Nanobody side chains at the surface of a BolA protein

The target is a bacterial BolA family transcriptional regulator: MTEHKTQLSRASRIETQLRELFSPVHFVLTDQSSQHAGHAGARPGGETHYHLSMHAAAFQGLSRVARQRLVYDALREEFDTGLHALTLDLKEAAGA

The starting nanobody, numbered sequentially along its chain, is: QVQLQESGGGLVQAGGSLRLSCAASEHTSRIKTLGWFRQAPGKEREFVAAIFVIGGGKYYADSVKGRFTISRDNAKRTQYLQMSSLKPEDTAVYYCAAQSAYGLPMTVEQVDYWGQGTQVTVSS

This is the structural model for those sequences.
Amino acid sequence: MTEHKTQLSRASRIETQLRELFSPVHFVLTDQSSQHAGHAGARPGGETHYHLSMHAAAFQGLSRVARQRLVYDALREEFDTGLHALTLDLKEAAGA
Amino acid sequence: QVQLQESGGGLVQAGGSLRLSCAASEHTSRIKTLGWFRQAPGKEREFVAAIFVIGGGKYYADSVKGRFTISRDNAKRTQYLQMSSLKPEDTAVYYCAAQSAYGLPMTVEQVDYWGQGTQVTVSS
């Protein structure tokens, strides 16, 4: 039922989607929404600002912009539903 | 549903070369990784090579590095496996594979679409 899906946090949805798609060897997602709570763009309940550090094989040979595009494309629905800012630190898999 | 069809298998002498092709029945943006597996008689299906659809990164099993090359032609919806310096140990049914994720190595469990297989036999 859709109620189960609407109970998942944005952080949980992002982590699940990106782990399934990229199989990262390093994944750290930090919710930074509280740091923006007083600004005009802030929303009740937060879940609007994140930083992601992720290492994945798919990033090998890609420019920084190309890596970011892969992640932004994967998370389009989250941006459509309230994700306001996502900063990225994207590296290829460790041991390369 | 995407259907994959291999061709180009056959009998070749050791040291020889062979090029396998795999055509897809349609485009889909869901497919992120294309690859090849092989299965020798009495053995499990094993990974051979993969290529990412975006970026074109290529990955090979250790047993074929330096001898096999994977490539693709997006306009023809076709991927290729160029096999060189073939050994009797390369004898197997070769399967084209596609998955909707970027995980490596590809695993049988992660593959979403399989071809029907093409026989490669390398005689000594």
């Amino acid at each position: 039922m859709t109620e189960h899906k609407t109970q998942l946090s944005r952080a949980s949805r992002i982590e699940t989607q990106l782990r399934e798609l990229f199989s990262p060897v390093h994944f750290v997602l930090t919710d930074q929404s509280s740091q923006h709570a007083g600004h005009a763009g802030a929303r009740p309940g937060g879940e609007t600002h994140y930083h992601l550090s992720m290492h994945a094989a798919a990033f090998q040979g890609l420019s920084r912009v190309a890596r970011q595009r892969l992640v932004y494309d994967a998370l389009r629905e989250e941006f459509d539903t309230g994700l306001h800012a996502l900063t990225l630190d994207l590296k290829e898999a460790a041991g390369a | 549903q995407v259907q994959l069809q291999e061709s180009g298998g056959g009998l070749v002498q050791a040291g020889g070369s062979l090029r396998l092709s795999c055509a897809a029945s349609e485009h889909t943006s869901r497919i992120k990784t294309l690859g090849w597996f092989r299965q020798a008689p009495g053995k499990e299906r094993e990974f051979v090579a993969a290529i990412f659809v975006i970026g074109g990164g290529k990955y090979y099993a250790d047993s074929v590095k330096g001898r096999f090359t994977i490539s693709r032609d997006n306009a023809k919806r076709t991927q290729y496996l160029q096999m060189s310096s073939l050994k009797p140990e390369d004898t197997a049914v070769y399967y084209c594979a596609a998955q909707s994720a970027y995980g490596l190595p590809m695993t049988v469990e992660q593959v979403d679409y399989w071809g029907q297989g093409t026989q490669v036999t390398v005689s000594s």

All structures and binding outcomes here are predictions, and none has been measured.

Trial 1. Problem: The binder's I54, in CDR2, rests against target L70, while its L104, in CDR3, grazes target A57. What does I54->L/L104->P do? Solution: The design comes out far behind the start in the prediction and has no reliable placement. Proline may distort CDR3, but the swaps cannot be judged separately.

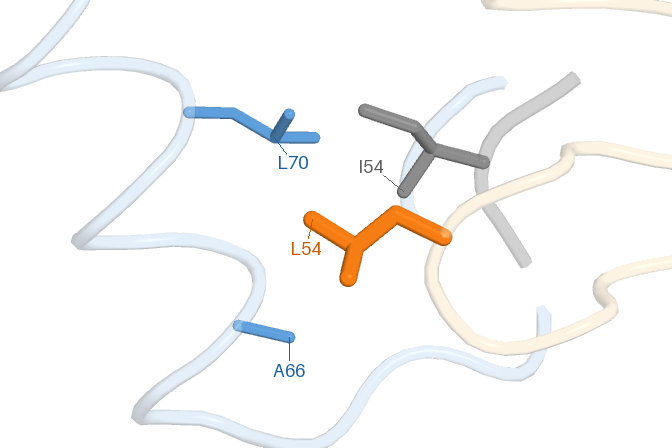
I54->L near A66 and L70, with the old side chain gray, the new one orange and target residues blue. Dashes in these pictures mark polar contacts in a single prediction; the discussion ignores those that don't recur across predictions.

Trial 2. Problem: What if I54->L/K58->T changes the same neighbor of target L70, plus a CDR2 lysine with no lasting contact? Solution: The modelled interaction gets much weaker, and its geometry is uncertain. Leucine, shared with trial 1, may fit poorly in this setting. The starting design stays.

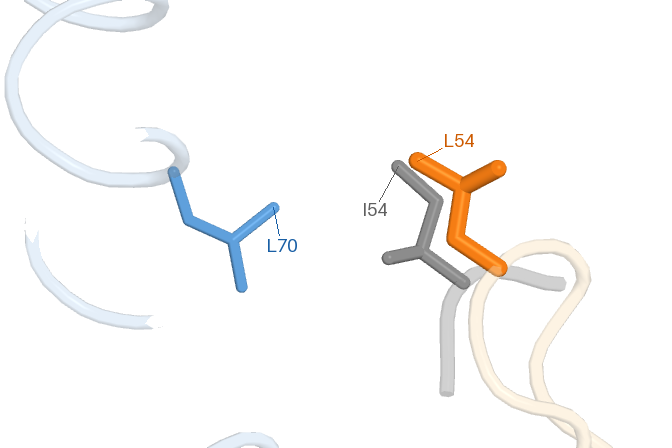
I54->L laid onto the earlier pose, beside target L70.

Trial 3. Problem: In CDR3, S100 brushes target L21 and A101 leans on it. Y102 makes a backbone hydrogen bond with it and contacts target L21, F22 and A58. How does S100->F/A101->G/Y102->H fare? Solution: It is a poorer predicted binder, with no dependable pose. Glycine and histidine probably offer this nonpolar patch too little.

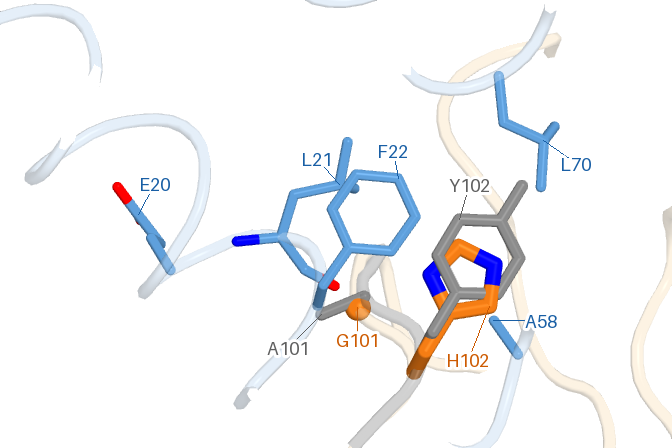
Y102->H/A101->G laid onto the earlier pose, near target L21, F22 and A58.

Trial 4. Problem: Binder G55 just reaches target L62, while S100 and A101 lie by target L21. What follows from G55->V/S100->R/A101->R? Solution: The design comes out far ahead in the prediction and becomes the best design so far. The pose shifts. V55 nestles against target L62, A66 and L70, and R101 adds a salt bridge to target E20, while R100 only skims L21. Binder K32 pairs with target D73, F52 trades target A57 for L62 and L70, and Y59 gives up its original hydrogen bonds. Added nonpolar contact and charge pairing probably both help.

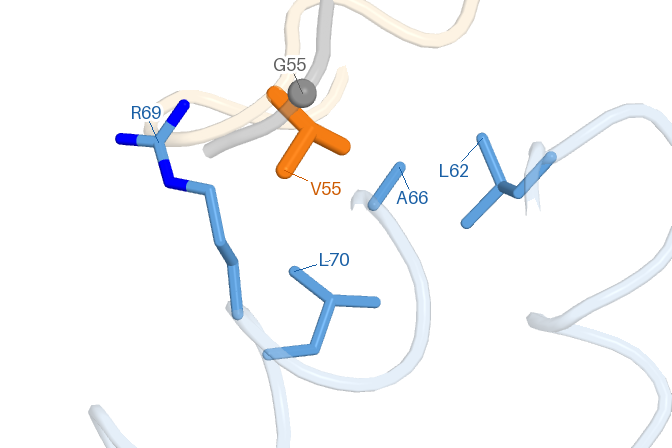
G55->V near target L62, A66 and L70, with the old binder laid onto the new pose.

Trial 5. Problem: Binder Y102 now lies against target F22 and L70, still bonded to L21, which binder G103 grazes. How does Y102->W/G103->A compare? Solution: The modelled interaction becomes much weaker, with no credible placement. The larger side chains may crowd this loop.

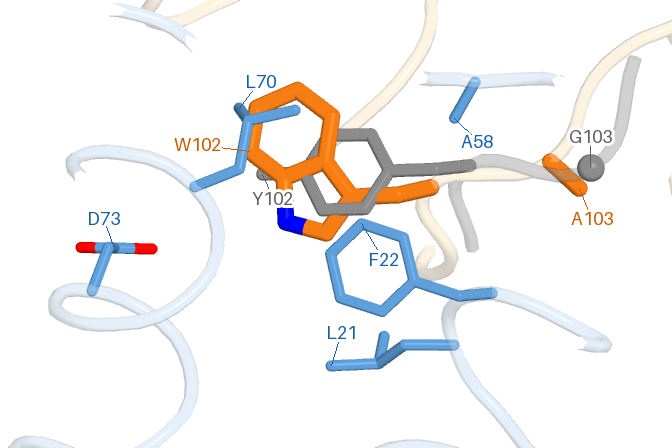
Y102->W/G103->A laid onto the earlier pose, near target L21, F22 and L70.

Trial 6. Problem: Binder F52 covers target A58, L62 and L70, and Y102 meets target L21, F22 and L70. What is the effect of F52->Y/Y102->V? Solution: This is a far poorer predicted binder. Y52 adds a hydrogen bond to target A58's backbone, and V102 keeps tyrosine's partners and reaches A58. Binder R101 leaves target L21 and bonds to S23. These contacts do not readily explain the drop, though valine offers less surface than a ring.

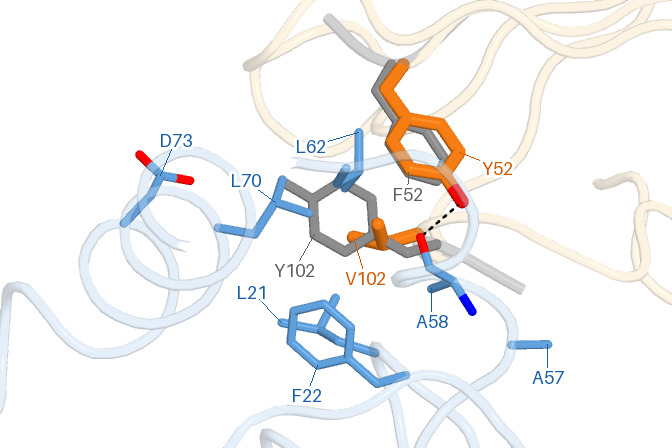
Y102->V/F52->Y among target L21, F22, A58, L62 and L70.

Trial 7. Problem: F52->Y/G103->D/T107->R alters the binder's ring on target A58, L62 and L70, its glycine near target L21, and a CDR3 threonine with no stable contact. What happens? Solution: The design falls behind in the prediction. Y52 again bonds to target A58, D103 bonds to target S23, and R107 finds no partner. The new bonds may not repay the cost of taking polar groups out of water.

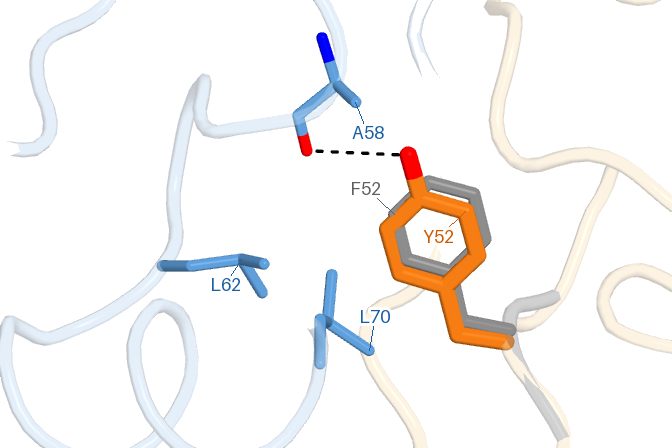
F52->Y beside target A58, L62 and L70.

Trial 8. Problem: Binder Y59 now hydrogen-bonds to the backbone of target A58 and Q60, while Y102 sits by target L21, F22 and L70. How does Y59->P/Y102->L do? Solution: It is a much poorer predicted binder, with an unresolved pose. Proline lacks tyrosine's hydroxyl and may disturb the strand, and leucine lacks a flat face.

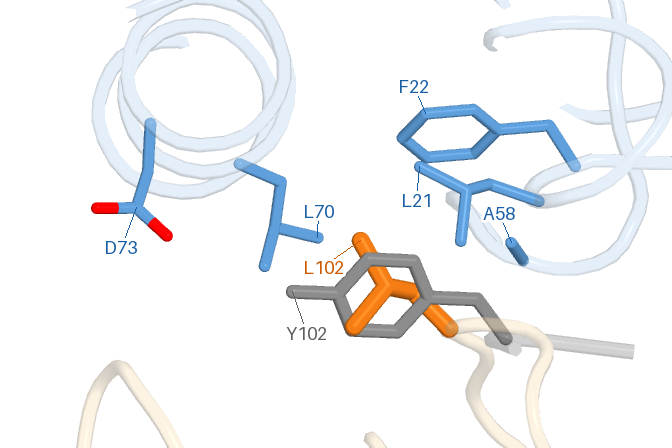
Y102->L near target L21, F22 and L70.

Trial 9. Problem: F52->Y/R100->G/Y102->N changes both binder rings touching target L70 and the arginine skimming target L21. What results? Solution: The modelled interaction weakens sharply, and no pose is trustworthy. A small polar asparagine probably suits target F22 and L70 badly, though the other swaps may contribute.

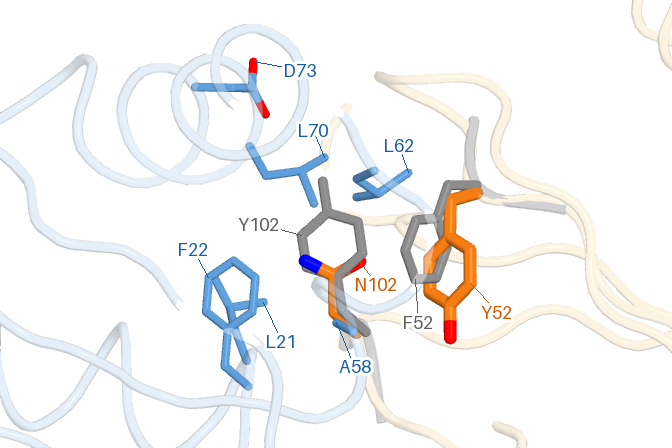
Y102->N/F52->Y laid onto the earlier pose, near target F22, L62 and L70.

Trial 10. Problem: Binder V55 contacts target L62, A66 and L70, and G57 lightly touches L62. What does V55->M/G57->S bring? Solution: The design lands far behind in the prediction. M55 keeps A66 and L70, but both it and binder F52 lose L62, which S57 only brushes. The longer methionine may disrupt this nonpolar cluster.

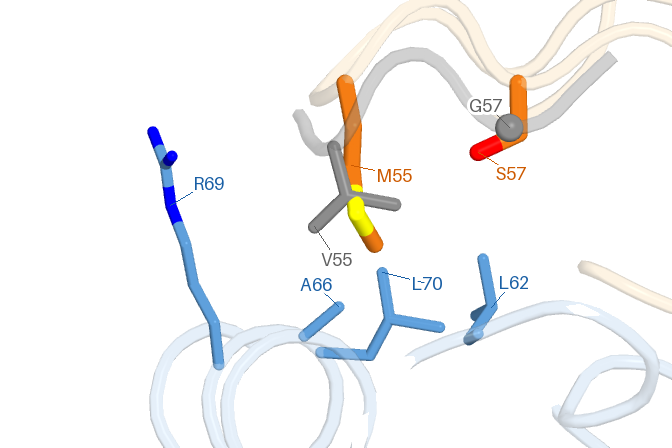
V55->M/G57->S beside target L62, A66 and L70.

Trial 11. Problem: In CDR1, K32 lies along target L21 and pairs with target D73. Binder V55 meets target L62, A66 and L70. How does K32->Y/V55->L fare? Solution: It is a far poorer predicted binder, without a reliable placement. Tyrosine cannot form the salt bridge, and leucine may overfill valine's space.

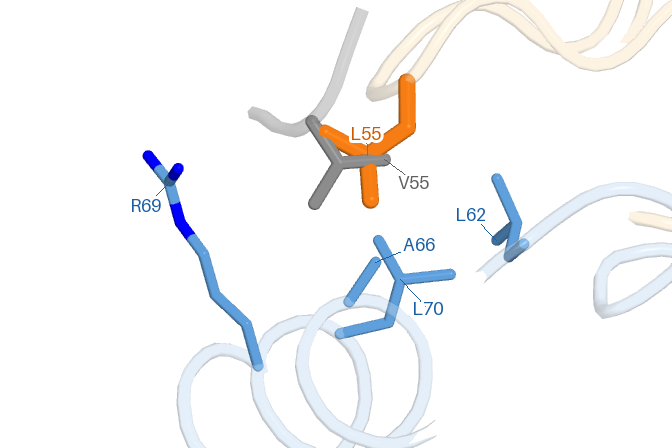
V55->L near target L62, A66 and L70.

Trial 12. Problem: Binder I54 rests on target D73 in the current pose, and G103 grazes target L21. What comes of I54->L/G103->Q? Solution: The modelled interaction gets stronger, and this replaces trial 4 as the best design so far. L54 spans target R69, L70 and D73, while Q103 only skims target L21 and S23. Binder V55 gains target R69, and Y59 settles against target Q60. Leucine's shape probably suits this helix now that the pose differs from that of the start.

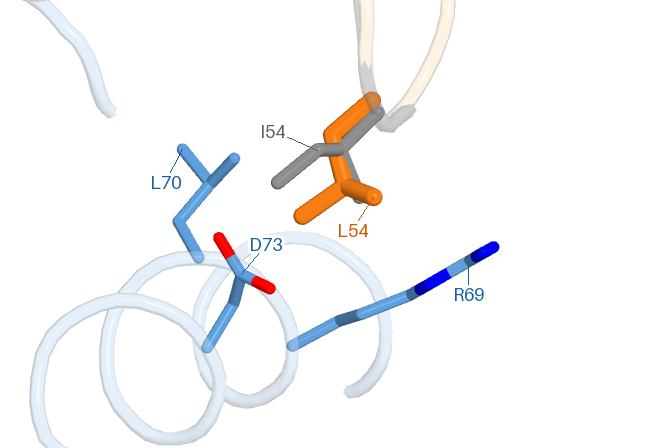
I54->L beside target R69, L70 and D73.

Trial 13. Problem: Binder Y59 bonds to target A58 and Q60, R101 pairs with target E20, and Y102 meets target L21, F22 and L70. What does Y59->L/R101->K/Y102->H do? Solution: The design trails far behind in the prediction, its pose uncertain. Lysine keeps the charge, so losing both tyrosines may matter more.

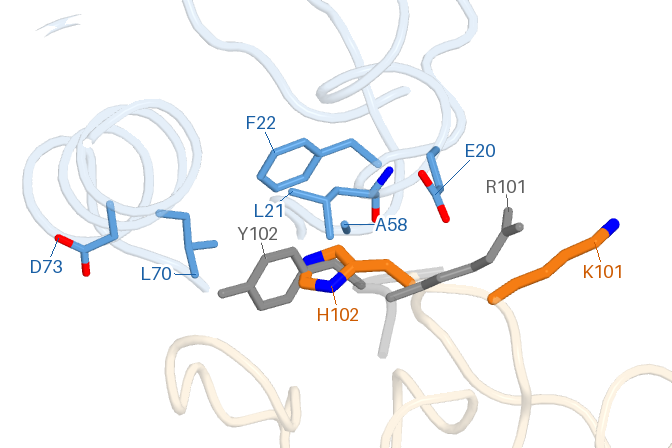
Y102->H/R101->K near target E20, L21, F22 and L70.

Trial 14. Problem: Binder L54 spans target R69, L70 and D73, and Q103 brushes target L21 and S23. How does L54->A/Q103->M compare? Solution: It is a poorer predicted binder. A54 has only a backbone hydrogen bond to target R69, and M103 rests on S23. Binder R101 exchanges its salt bridge for a bond to S23, and Y59 no longer leans on target Q60. Alanine is probably too short to cover the helix.

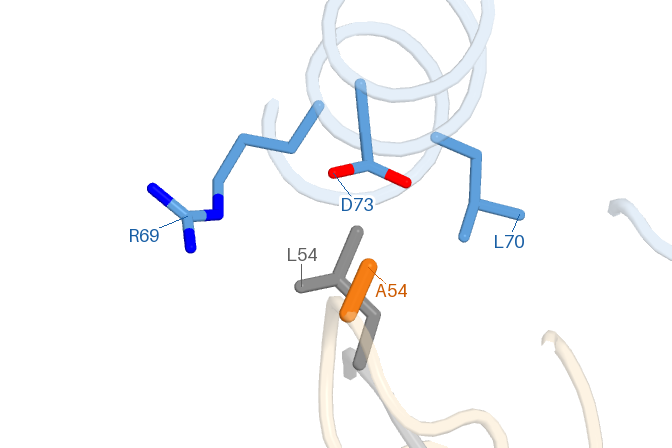
L54->A beside target R69, L70 and D73.

Trial 15. Problem: L54->S/Y59->I changes the binder's contacts with the target's R69 to D73 stretch and its A58 and Q60. What is the outcome? Solution: The modelled interaction gets much weaker. S54 hardly reaches the helix, I59 has no steady partner, V55 loses target L62, and R101 loses its salt bridge. New contacts from binder Q103 to target S23 and binder L104 to target A57 apparently cannot compensate.

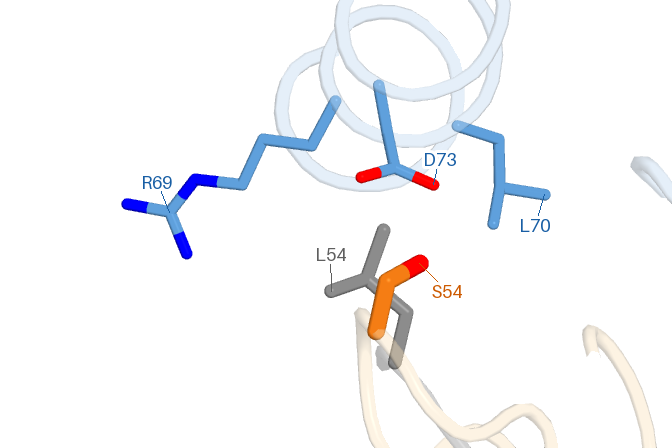
L54->S beside target R69, L70 and D73.

Trial 16. Problem: Binder K32 engages target L21 and D73, F52 covers target A58, L62 and L70, and L104 grazes target A57 and A58. What about K32->L/F52->W/L104->F? Solution: The design comes out far behind in the prediction. L32 cannot pair with D73, and W52 loses L70. These losses probably outweigh F104's contacts with target A57 and Q60 and binder Q103's new bond to target S23.

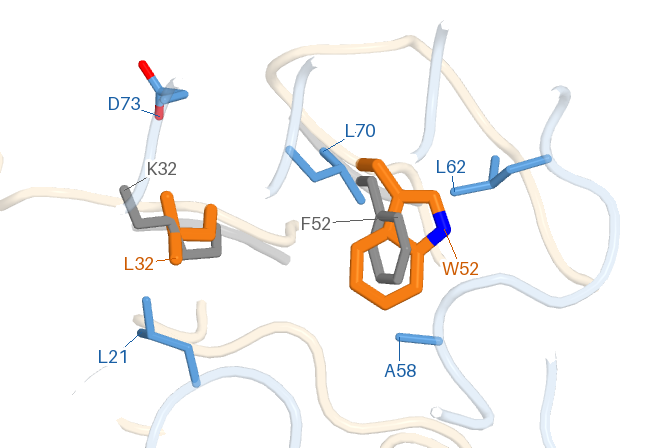
F52->W/K32->L near target L21, L62, L70 and D73.

Trial 17. Problem: Binder L54 and Y102 both touch target L70, with L54 also on R69 and D73, and Y102 on L21 and F22. How does L54->A/Y102->V do? Solution: It is a much poorer predicted binder, lacking a dependable pose. Shrinking both side chains likely leaves too little nonpolar contact.

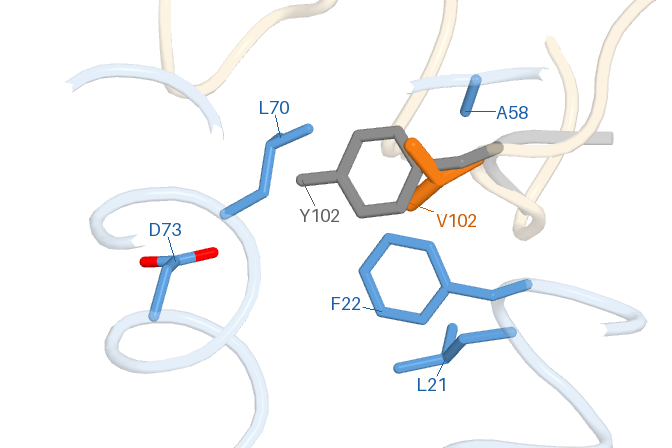
Y102->V near target L21, F22 and L70.

Trial 18. Problem: Binder L54 lies along the target helix, R101 engages target E20 and L21, and L104 skims target A57 and A58. What does L54->I/R101->L/L104->V do? Solution: The modelled interaction gets weaker. I54 reaches only target D73, and L101 touches E20 without a salt bridge. V104 remains peripheral, binder K32 loses L21, and Q103 bonds to target S23. Reduced helix coverage and the missing charge are plausible causes.

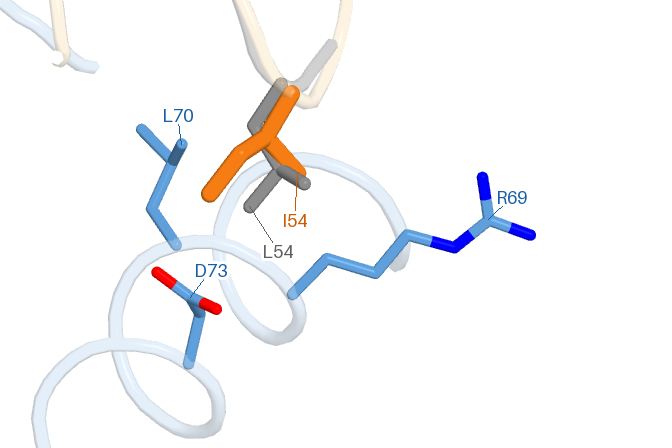
L54->I beside target R69, L70 and D73.

The best design overall comes from trial 12 and carries I54->L/G55->V/S100->R/A101->R/G103->Q. It is a far better predicted binder than the start, with a confidently modelled interface.

Its sequence is: QVQLQESGGGLVQAGGSLRLSCAASEHTSRIKTLGWFRQAPGKEREFVAAIFVLVGGKYYADSVKGRFTISRDNAKRTQYLQMSSLKPEDTAVYYCAAQRRYQLPMTVEQVDYWGQGTQVTVSS

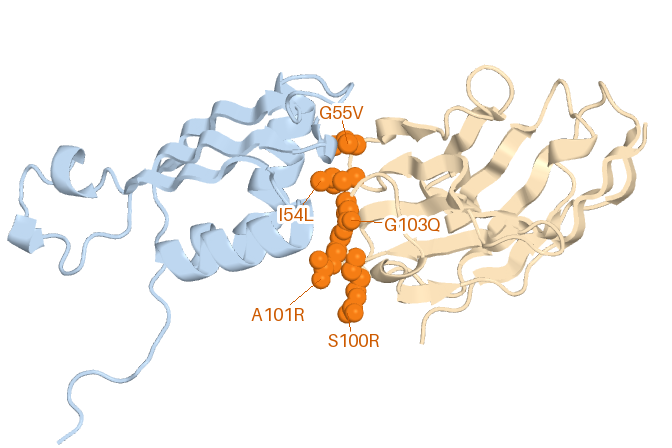
The final complex, with the target pale blue, the binder pale orange and side chains that differ from the start as orange spheres.

The predictions favor nonpolar coverage of target L21, F22, L62 and L70, supported by charge pairs. On the binder, that means phenylalanine at 52, leucine at 54, a compact valine at 55 and tyrosine at 102, whose backbone also bonds to target L21. Positive K32 and R101 meet target D73 and E20, and Y59 hydrogen-bonds to the backbone at target A58 and Q60.

Because swaps always came in groups, individual preferences remain inferences. Even so, the predictions argue against replacing Y59 or Y102, shrinking 54, enlarging 52 or 55, or giving up either salt bridge. Extra hydrogen bonds to target S23 did not make up for such changes.